Target: a phage tail assembly chaperone from Pseudomonas.

Target sequence: MMNIALVQDNLVVGLAMGDSLGEPIPEGMPVAIGWRFEGGQFSESLSVPVPVDQLAALERDWRDAEVSSTEWLVTRHRDEQDLQRATTLSSEQFAEVLTYRQELRDWPQSPDFPDREHRPIAPAWIAKQSQ

Starting nanobody (numbered sequentially, not by an antibody scheme): QVQLQESGGGLVQPGGSLRLSCSASGSISNILNYGWYRQALGKQRELVANIYSSGSIDYIDSVKGRFTISRDNAKNMVYLQMNSLKPEDTAVYFCNAGEYDYETYWITESYWGQGTQVTVSS

Folding the sequences together gives this model.
Amino acid sequence: MMNIALVQDNLVVGLAMGDSLGEPIPEGMPVAIGWRFEGGQFSESLSVPVPVDQLAALERDWRDAEVSSTEWLVTRHRDEQDLQRATTLSSEQFAEVLTYRQELRDWPQSPDFPDREHRPIAPAWIAKQSQ
Amino acid sequence: QVQLQESGGGLVQPGGSLRLSCSASGSISNILNYGWYRQALGKQRELVANIYSSGSIDYIDSVKGRFTISRDNAKNMVYLQMNSLKPEDTAVYFCNAGEYDYETYWITESYWGQGTQVTVSS
Repeated sequence: MMNIALVQDNLVVGLAMGDSLGEPIPEGMPVAIGWRFEGGQFSESLSVPVPVDQLAALERDWRDAEVSSTEWLVTRHRDEQDLQRATTLSSEQFAEVLTYRQELRDWPQSPDFPDREHRPIAPAWIAKQSQ
Repeated sequence: QVQLQESGGGLVQPGGSLRLSCSASGSISNILNYGWYRQALGKQRELVANIYSSGSIDYIDSVKGRFTISRDNAKNMVYLQMNSLKPEDTAVYFCNAGEYDYETYWITESYWGQGTQVTVSS
């Protein structure tokens, strides 16, 4: 059969056609990304790492979601200022959120990207804010 | 938890075309990939096409050049355009999604739709 699983570190990381560079998939076996290949056998496992070649794309998705999730803090602060009301965040807190958001925008340019252990760190007080 | 709903199946003559759609709903923020699988009567389910969030795409040989997988992230839709259909393409087609955990980068769940029947017959 010409169906081939691309295996890296005992994990199916790709599915392809061909006859030279992967492990043949037994006829009718529904091998999918994330399955294991050990000792010549495929087995389904859902406790496996995401393929390495996908990490950058997923880390950008995380970054985009984090930028989006903090937008309301900026909008609220600016609305409060425009209304000449006392702001919910201090000026120092507002500067912290703007700095964090800029670090997020710059994250894909970092030499540490996409290592999740070196992500920009959110100010601790953000988690306690309610919209 | 993700719910997948397929549509667009039906009866078509050899050489015809169909477009399958898969609507994803629920907690869909951490999806690594979507796939189309098919299961003919009396056979095991097999991969047809796969698309990653990165845009990388895989097809099995028997559908290459005839089928096209695509996605619309804004609408949370996945499509399978099937052209030049053959009787051997007759099967129930299932949409699949793999979910990952952004904190660990491990695959945590695999979701399946209910399936949509495609029948290619004269």

Every structure and every effect on binding described here is computed by a prediction model, not measured.

## Mutant 1: positions 103 and 108

E103Y + T108W gives a far poorer predicted binder than the starting design, which remains the baseline. In the binder's CDR3, Glu103 hydrogen-bonds through its backbone to target Arg116, while Thr108 only grazes target Leu46. The mutant cannot be placed reliably on the target, so its contacts are unknown. One or both aromatic side chains may be too bulky.

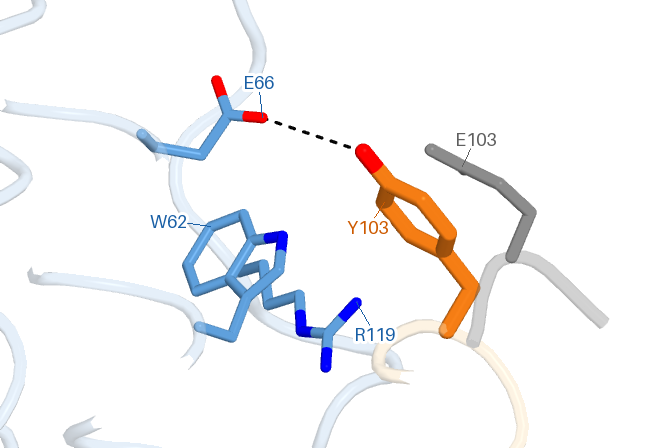
E103Y near target Trp62, Glu66 and Arg119, with the old side chain in gray, the new one in orange and target residues in blue. Each close-up shows one of several predicted models, with close polar atoms joined by dashes; the discussion ignores those that don't recur across predictions.

## Mutant 2: position 54

S54H is computed to be unfavorable. The binder's Ser54, in CDR2, hydrogen-bonds to target Gln54, and with histidine there the prediction settles on no clear binding mode. The ring probably cannot reproduce a bond made by a short hydroxyl side chain.

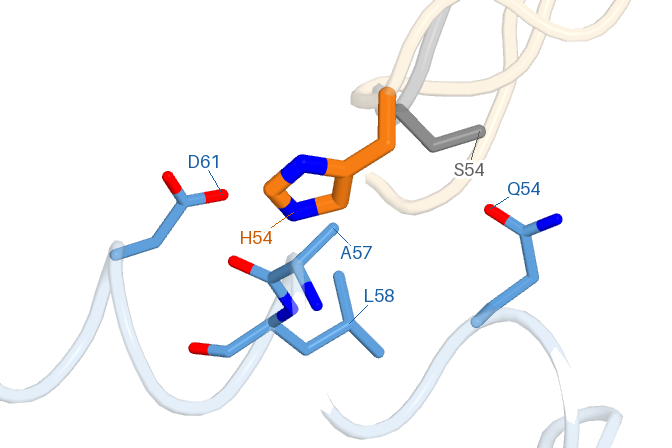
S54H laid onto the baseline pose, beside target Gln54, Ala57, Leu58 and Asp61.

## Mutant 3: positions 52 and 107

Y52S + I107L is computed to be strongly unfavorable. Tyr52 in CDR2 lies against target Ile33 and Gln54 and hydrogen-bonds to the Val13 backbone. Ile107 in CDR3 pairs its backbone with target Val48 and nestles against Val48 and Val50. The mutant has no dependable pose, which could reflect the lost ring, the altered branching or both.

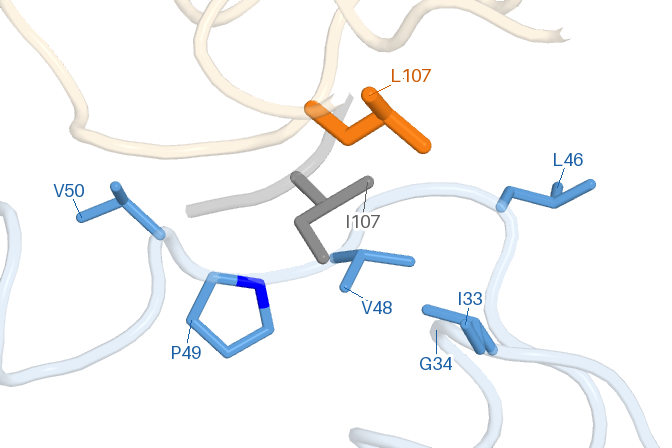
I107L among target Ile33, Leu46, Val48 and Val50.

## Mutant 4: positions 103 and 108

With E103Q + T108M, the nanobody is a poorer predicted binder. Its placement is too uncertain to tell whether the backbone bond to target Arg116 or the light touch on Leu46 survives. The penalty is smaller than with aromatics at these positions, perhaps because flexible side chains are easier to accommodate.

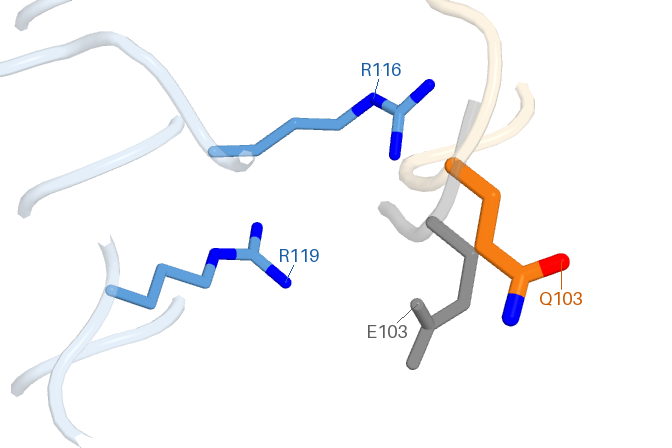
E103Q overlaid on the baseline pose, with target Arg116 and Arg119.

## Mutant 5: positions 53 and 105

S53L + Y105K makes a much poorer predicted binder. Ser53 in CDR2 only brushes target Leu58 and Asp61. Tyr105 in CDR3, by contrast, sits among target Leu55, Leu58, Glu59 and Arg116, hydrogen-bonds to Glu59 and Arg119, and pairs its backbone with Val50.

No convincing complex emerges for the mutant. Trading that ring for a positive charge beside the target's arginines is the likelier cause, though the replacements are not tested separately.

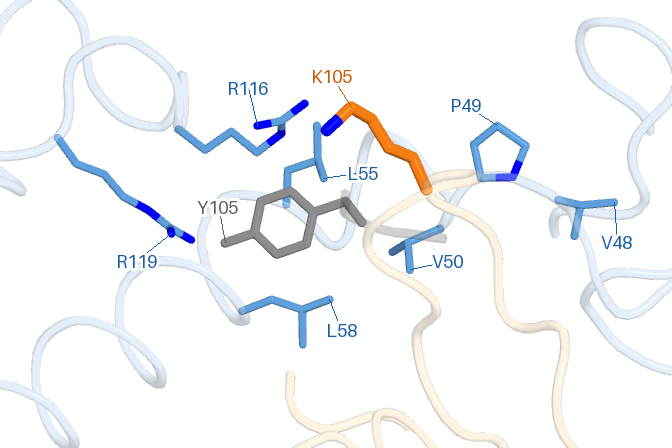
Y105K superimposed on the baseline pose, near target Val50, Leu55, Leu58, Arg116 and Arg119.

## Mutant 6: positions 102 and 103

Y102R + E103D is computed to be favorable and becomes the baseline. In CDR3, Arg102 keeps the tyrosine's contact with target Trp62 and its backbone bond to Arg119. Asp103 keeps the backbone bond to target Arg116 and adds a salt bridge to Arg119, while binder Tyr105 loses its packing against target Glu59. The shorter acid may position its charge better, but the gain belongs to the pair.

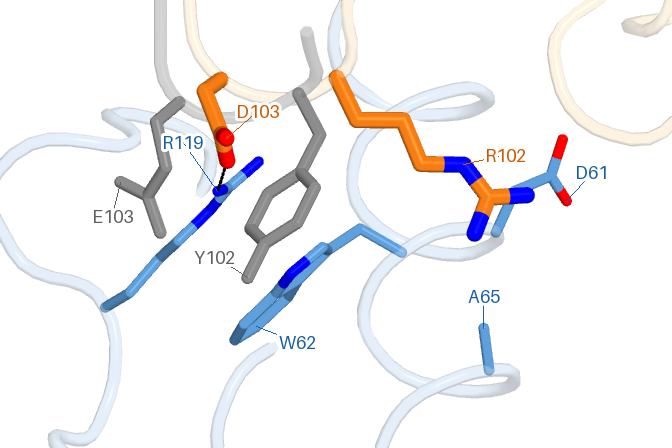
Y102R + E103D beside target Asp61, Trp62, Ala65 and Arg119.

## Mutant 7: positions 32 and 56

L32F + S56D is a poorer predicted binder than the new baseline. In CDR1, Leu32 touches target Val50 and Gln54, and phenylalanine also reaches Ile33, Pro51 and Leu58. In CDR2, Asp56 hydrogen-bonds to target Gln54, which serine hardly reaches. Binder Tyr105 also regains its packing against target Glu59. These added contacts do not explain the decline.

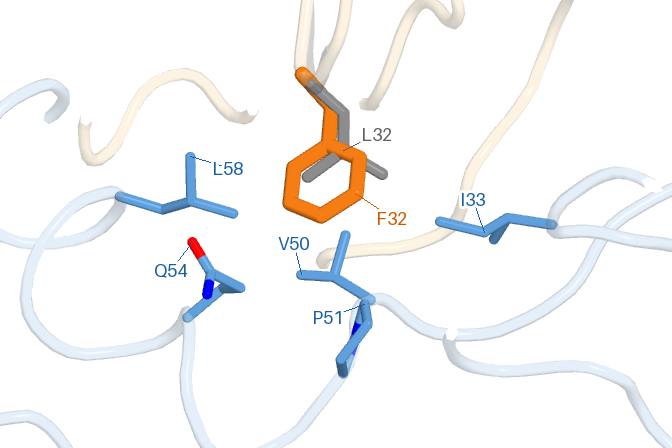
L32F with target Ile33, Val50, Pro51, Gln54 and Leu58, the old binder laid onto the new pose.

## Mutant 8: positions 56 and 102

The pair S56Y + R102F is computed to be unfavorable. Tyr56, like serine, only skims target Gln54. Phe102 keeps the contacts with target Trp62 and Arg119 and adds Asp61, and binder Tyr105 again rests against target Glu59. Nothing in these contacts clearly accounts for the result.

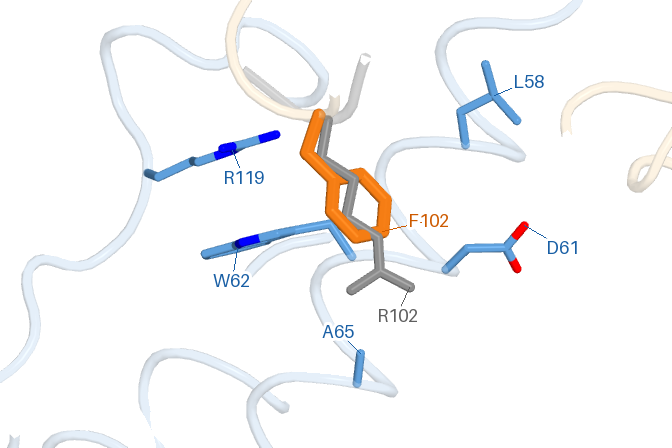
R102F near target Leu58, Asp61, Trp62 and Arg119.

## Mutant 9: positions 32 and 56

L32H + S56Y yields a far poorer predicted binder. Leu32 contacts target Val50 and Gln54 in the baseline, whereas the mutant finds no trustworthy pose. Since Tyr56 is compatible with a defined pose in mutant 8, suspicion falls on the polar histidine facing a partly hydrophobic patch.

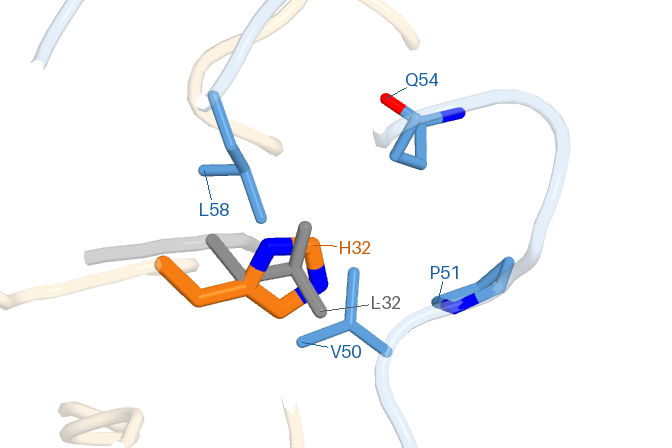
L32H beside target Val50, Pro51, Gln54 and Leu58.

## Mutant 10: position 106

W106L is a better predicted binder and is carried forward. Trp106 in CDR3 spreads over target Ser47, Val48 and Pro49, while leucine touches only Ser47 and Pro49. The contacts alone do not explain the gain, although a smaller hydrophobic group may sit more easily along this target loop.

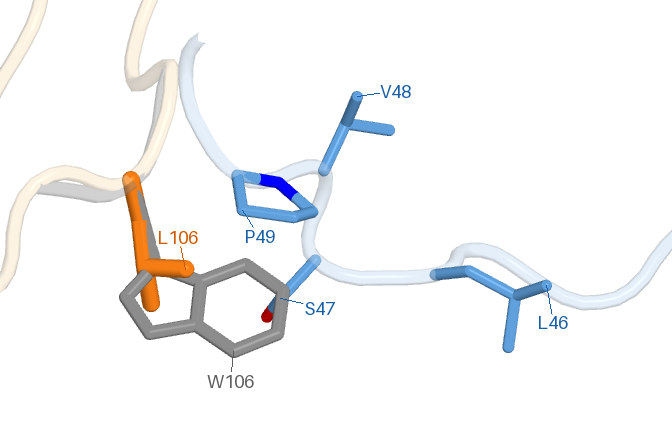
W106L along target Leu46, Ser47, Val48 and Pro49.

## Mutant 11: positions 98 and 102

G98K + R102Y is computed to be favorable, and both replacements enter the baseline. Position 98 in CDR3 makes no lasting target contact as either glycine or lysine. The restored Tyr102 keeps the backbone bond to target Arg119 and lies against Trp62, a contact that Arg102 lacks in mutant 10.

The pose also shifts, bringing framework Gln1 against target Glu38, framework Gln39 against target Gly28, and the binder's Leu4 backbone into a hydrogen bond with target Gln41. Binder Leu106 leaves target Ser47. Lys98 may act indirectly through this shift, but neither replacement can be credited alone.

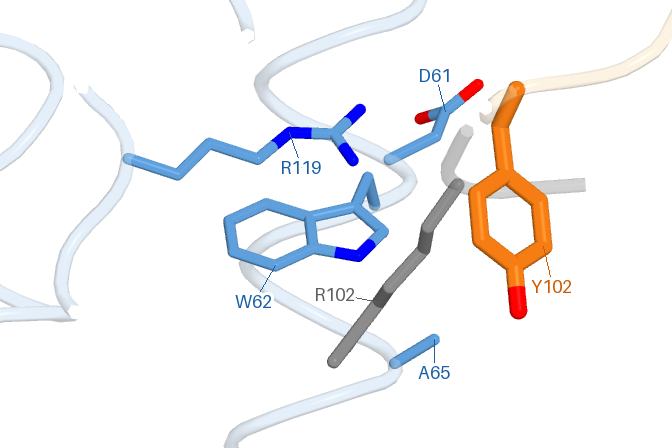
R102Y with target Asp61, Trp62, Ala65 and Arg119.

## Mutant 12: positions 98 and 102

K98D + Y102R produces a poorer predicted binder. Asp98 makes no lasting target contact either, and Arg102 retains the contacts with target Trp62 and Arg119. However, the pose moves again: the new framework contacts with target Glu38, Gln41 and Gly28 disappear, and binder Leu106 returns to target Ser47. This reversal suggests that the pair influences how the whole nanobody sits.

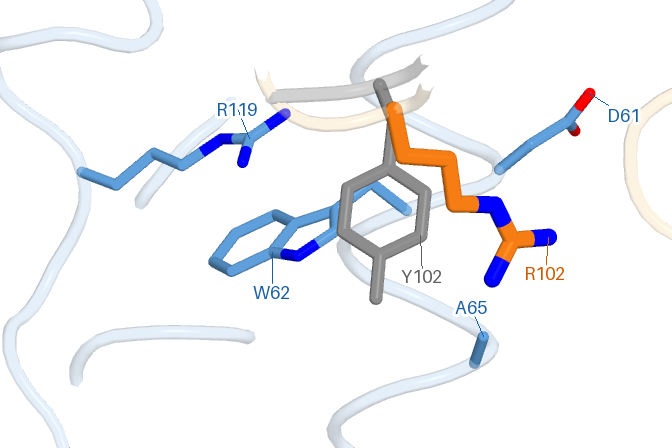
Y102R with target Asp61, Trp62, Ala65 and Arg119.

## Mutant 13: position 107

On its own, I107M is computed to be unfavorable. Methionine preserves the backbone pairing with target Val48 and the packing against Val48 and Val50, and it extends to Leu46. With no contact lost, one possible explanation is that β-branched isoleucine better supports the extended backbone of this part of CDR3.

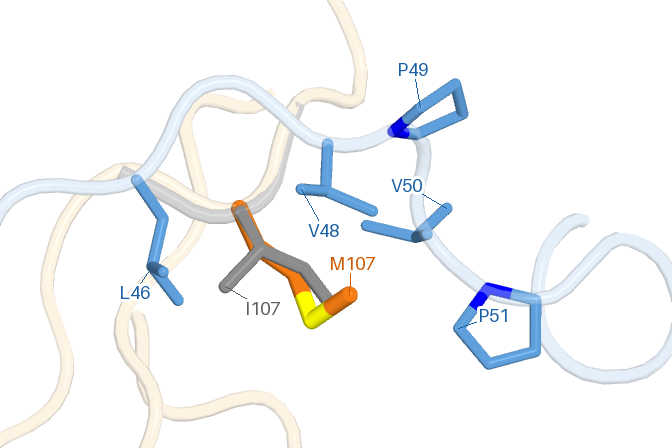
I107M beside target Leu46, Val48 and Val50.

## Mutant 14: positions 105 and 107

Y105I + I107M is a poorer predicted binder. Both positions keep their backbone pairing, and Met107 still touches target Val48 and Val50. Ile105 contacts target Val50, Leu55 and Arg116, but gives up tyrosine's packing against Leu58 and Glu59 and its hydrogen bonds to Glu59 and Arg119.

Elsewhere, binder Lys98 reaches target Leu46 and binder Tyr102 reaches target Arg116, while binder Leu4, Leu32 and Gln39 lose contacts. Removing the tyrosine plausibly hurts, but I107M is already unfavorable alone.

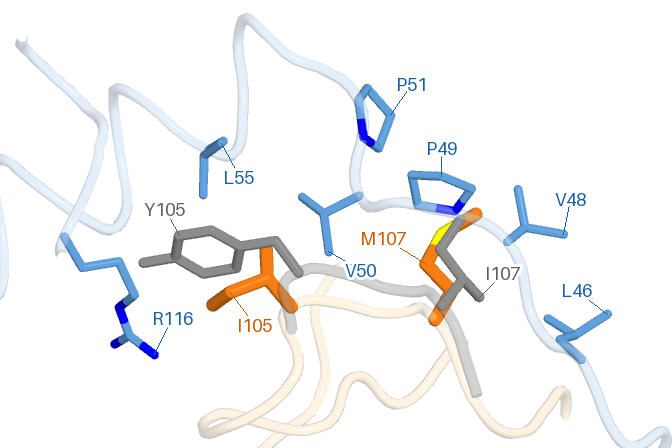
Y105I + I107M among target Leu46, Val48, Val50, Leu55 and Arg116.

## Mutant 15: positions 100 and 109

Y100A + E109H, both in CDR3, is computed to be unfavorable. Tyr100 touches target Val50 and Leu58, and alanine keeps only Leu58. Glu109 lies along target Ser43, Glu44 and Ser45 and hydrogen-bonds to both serines, whereas histidine makes only glancing contact with this strand.

Nearby contacts rearrange too: for example, binder Leu32 leaves target Gln54 and Leu58, and binder Ser56 gains a bond to target Gln54. Either the missing ring or the missing carboxylate could explain the decline.

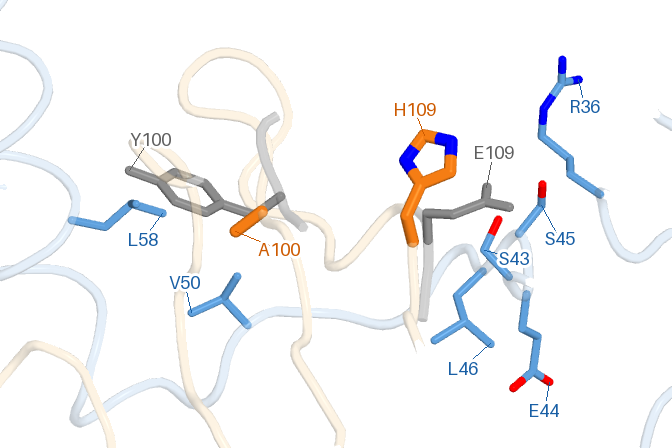
Y100A + E109H with target Ser43, Glu44, Ser45, Val50 and Leu58.

## The resulting design

The best design is mutant 11, which differs from the start by G98K + E103D + W106L. It is a far better predicted binder than the starting nanobody, though its interface is modelled with only moderate confidence.

Final sequence: QVQLQESGGGLVQPGGSLRLSCSASGSISNILNYGWYRQALGKQRELVANIYSSGSIDYIDSVKGRFTISRDNAKNMVYLQMNSLKPEDTAVYFCNAKEYDYDTYLITESYWGQGTQVTVSS

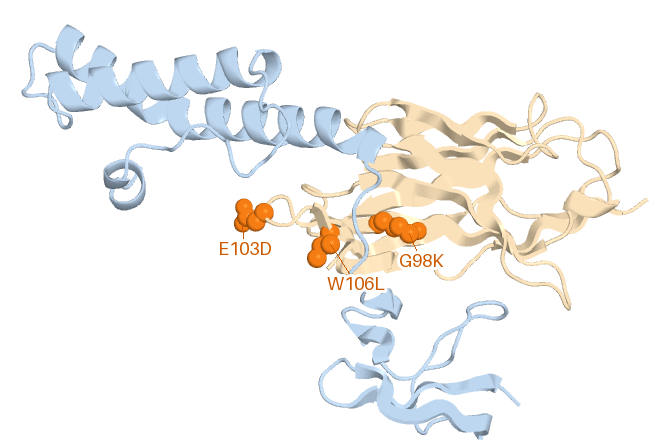
The final complex, with the target in pale blue, the binder in pale orange and the side chains that differ from the start as orange spheres.

## What the predictions favor

The predictions favor an extended CDR3 in which binder residues 105, 107, 108 and 110 pair their backbones with target Val50, Val48, Leu46 and Glu44, respectively. Along this stretch, single replacements support leucine over tryptophan at 106 and isoleucine over methionine at 107. Paired replacements suggest keeping Tyr105, whose ring and hydroxyl suit the site around target Leu58, Glu59 and Arg119, and Glu109, which bonds to the target's serines.

Also on paired evidence, the preferred binder has a short acid at 103 for target Arg119, Tyr100 and Leu32 on the hydrophobic surface around target Leu58, and Tyr102 against target Trp62 in combination with Lys98. In CDR2, Tyr52 and the small, polar Ser54 engage target Gln54.

The predictions disfavor histidine at binder position 54, and combinations that put bulky residues at 103 and 108, place a ring at 32, or remove the tyrosine at 52, 100 or 105. Extra contacts alone are a poor guide, since several larger side chains touch more of the target in mutants that are poorer predicted binders.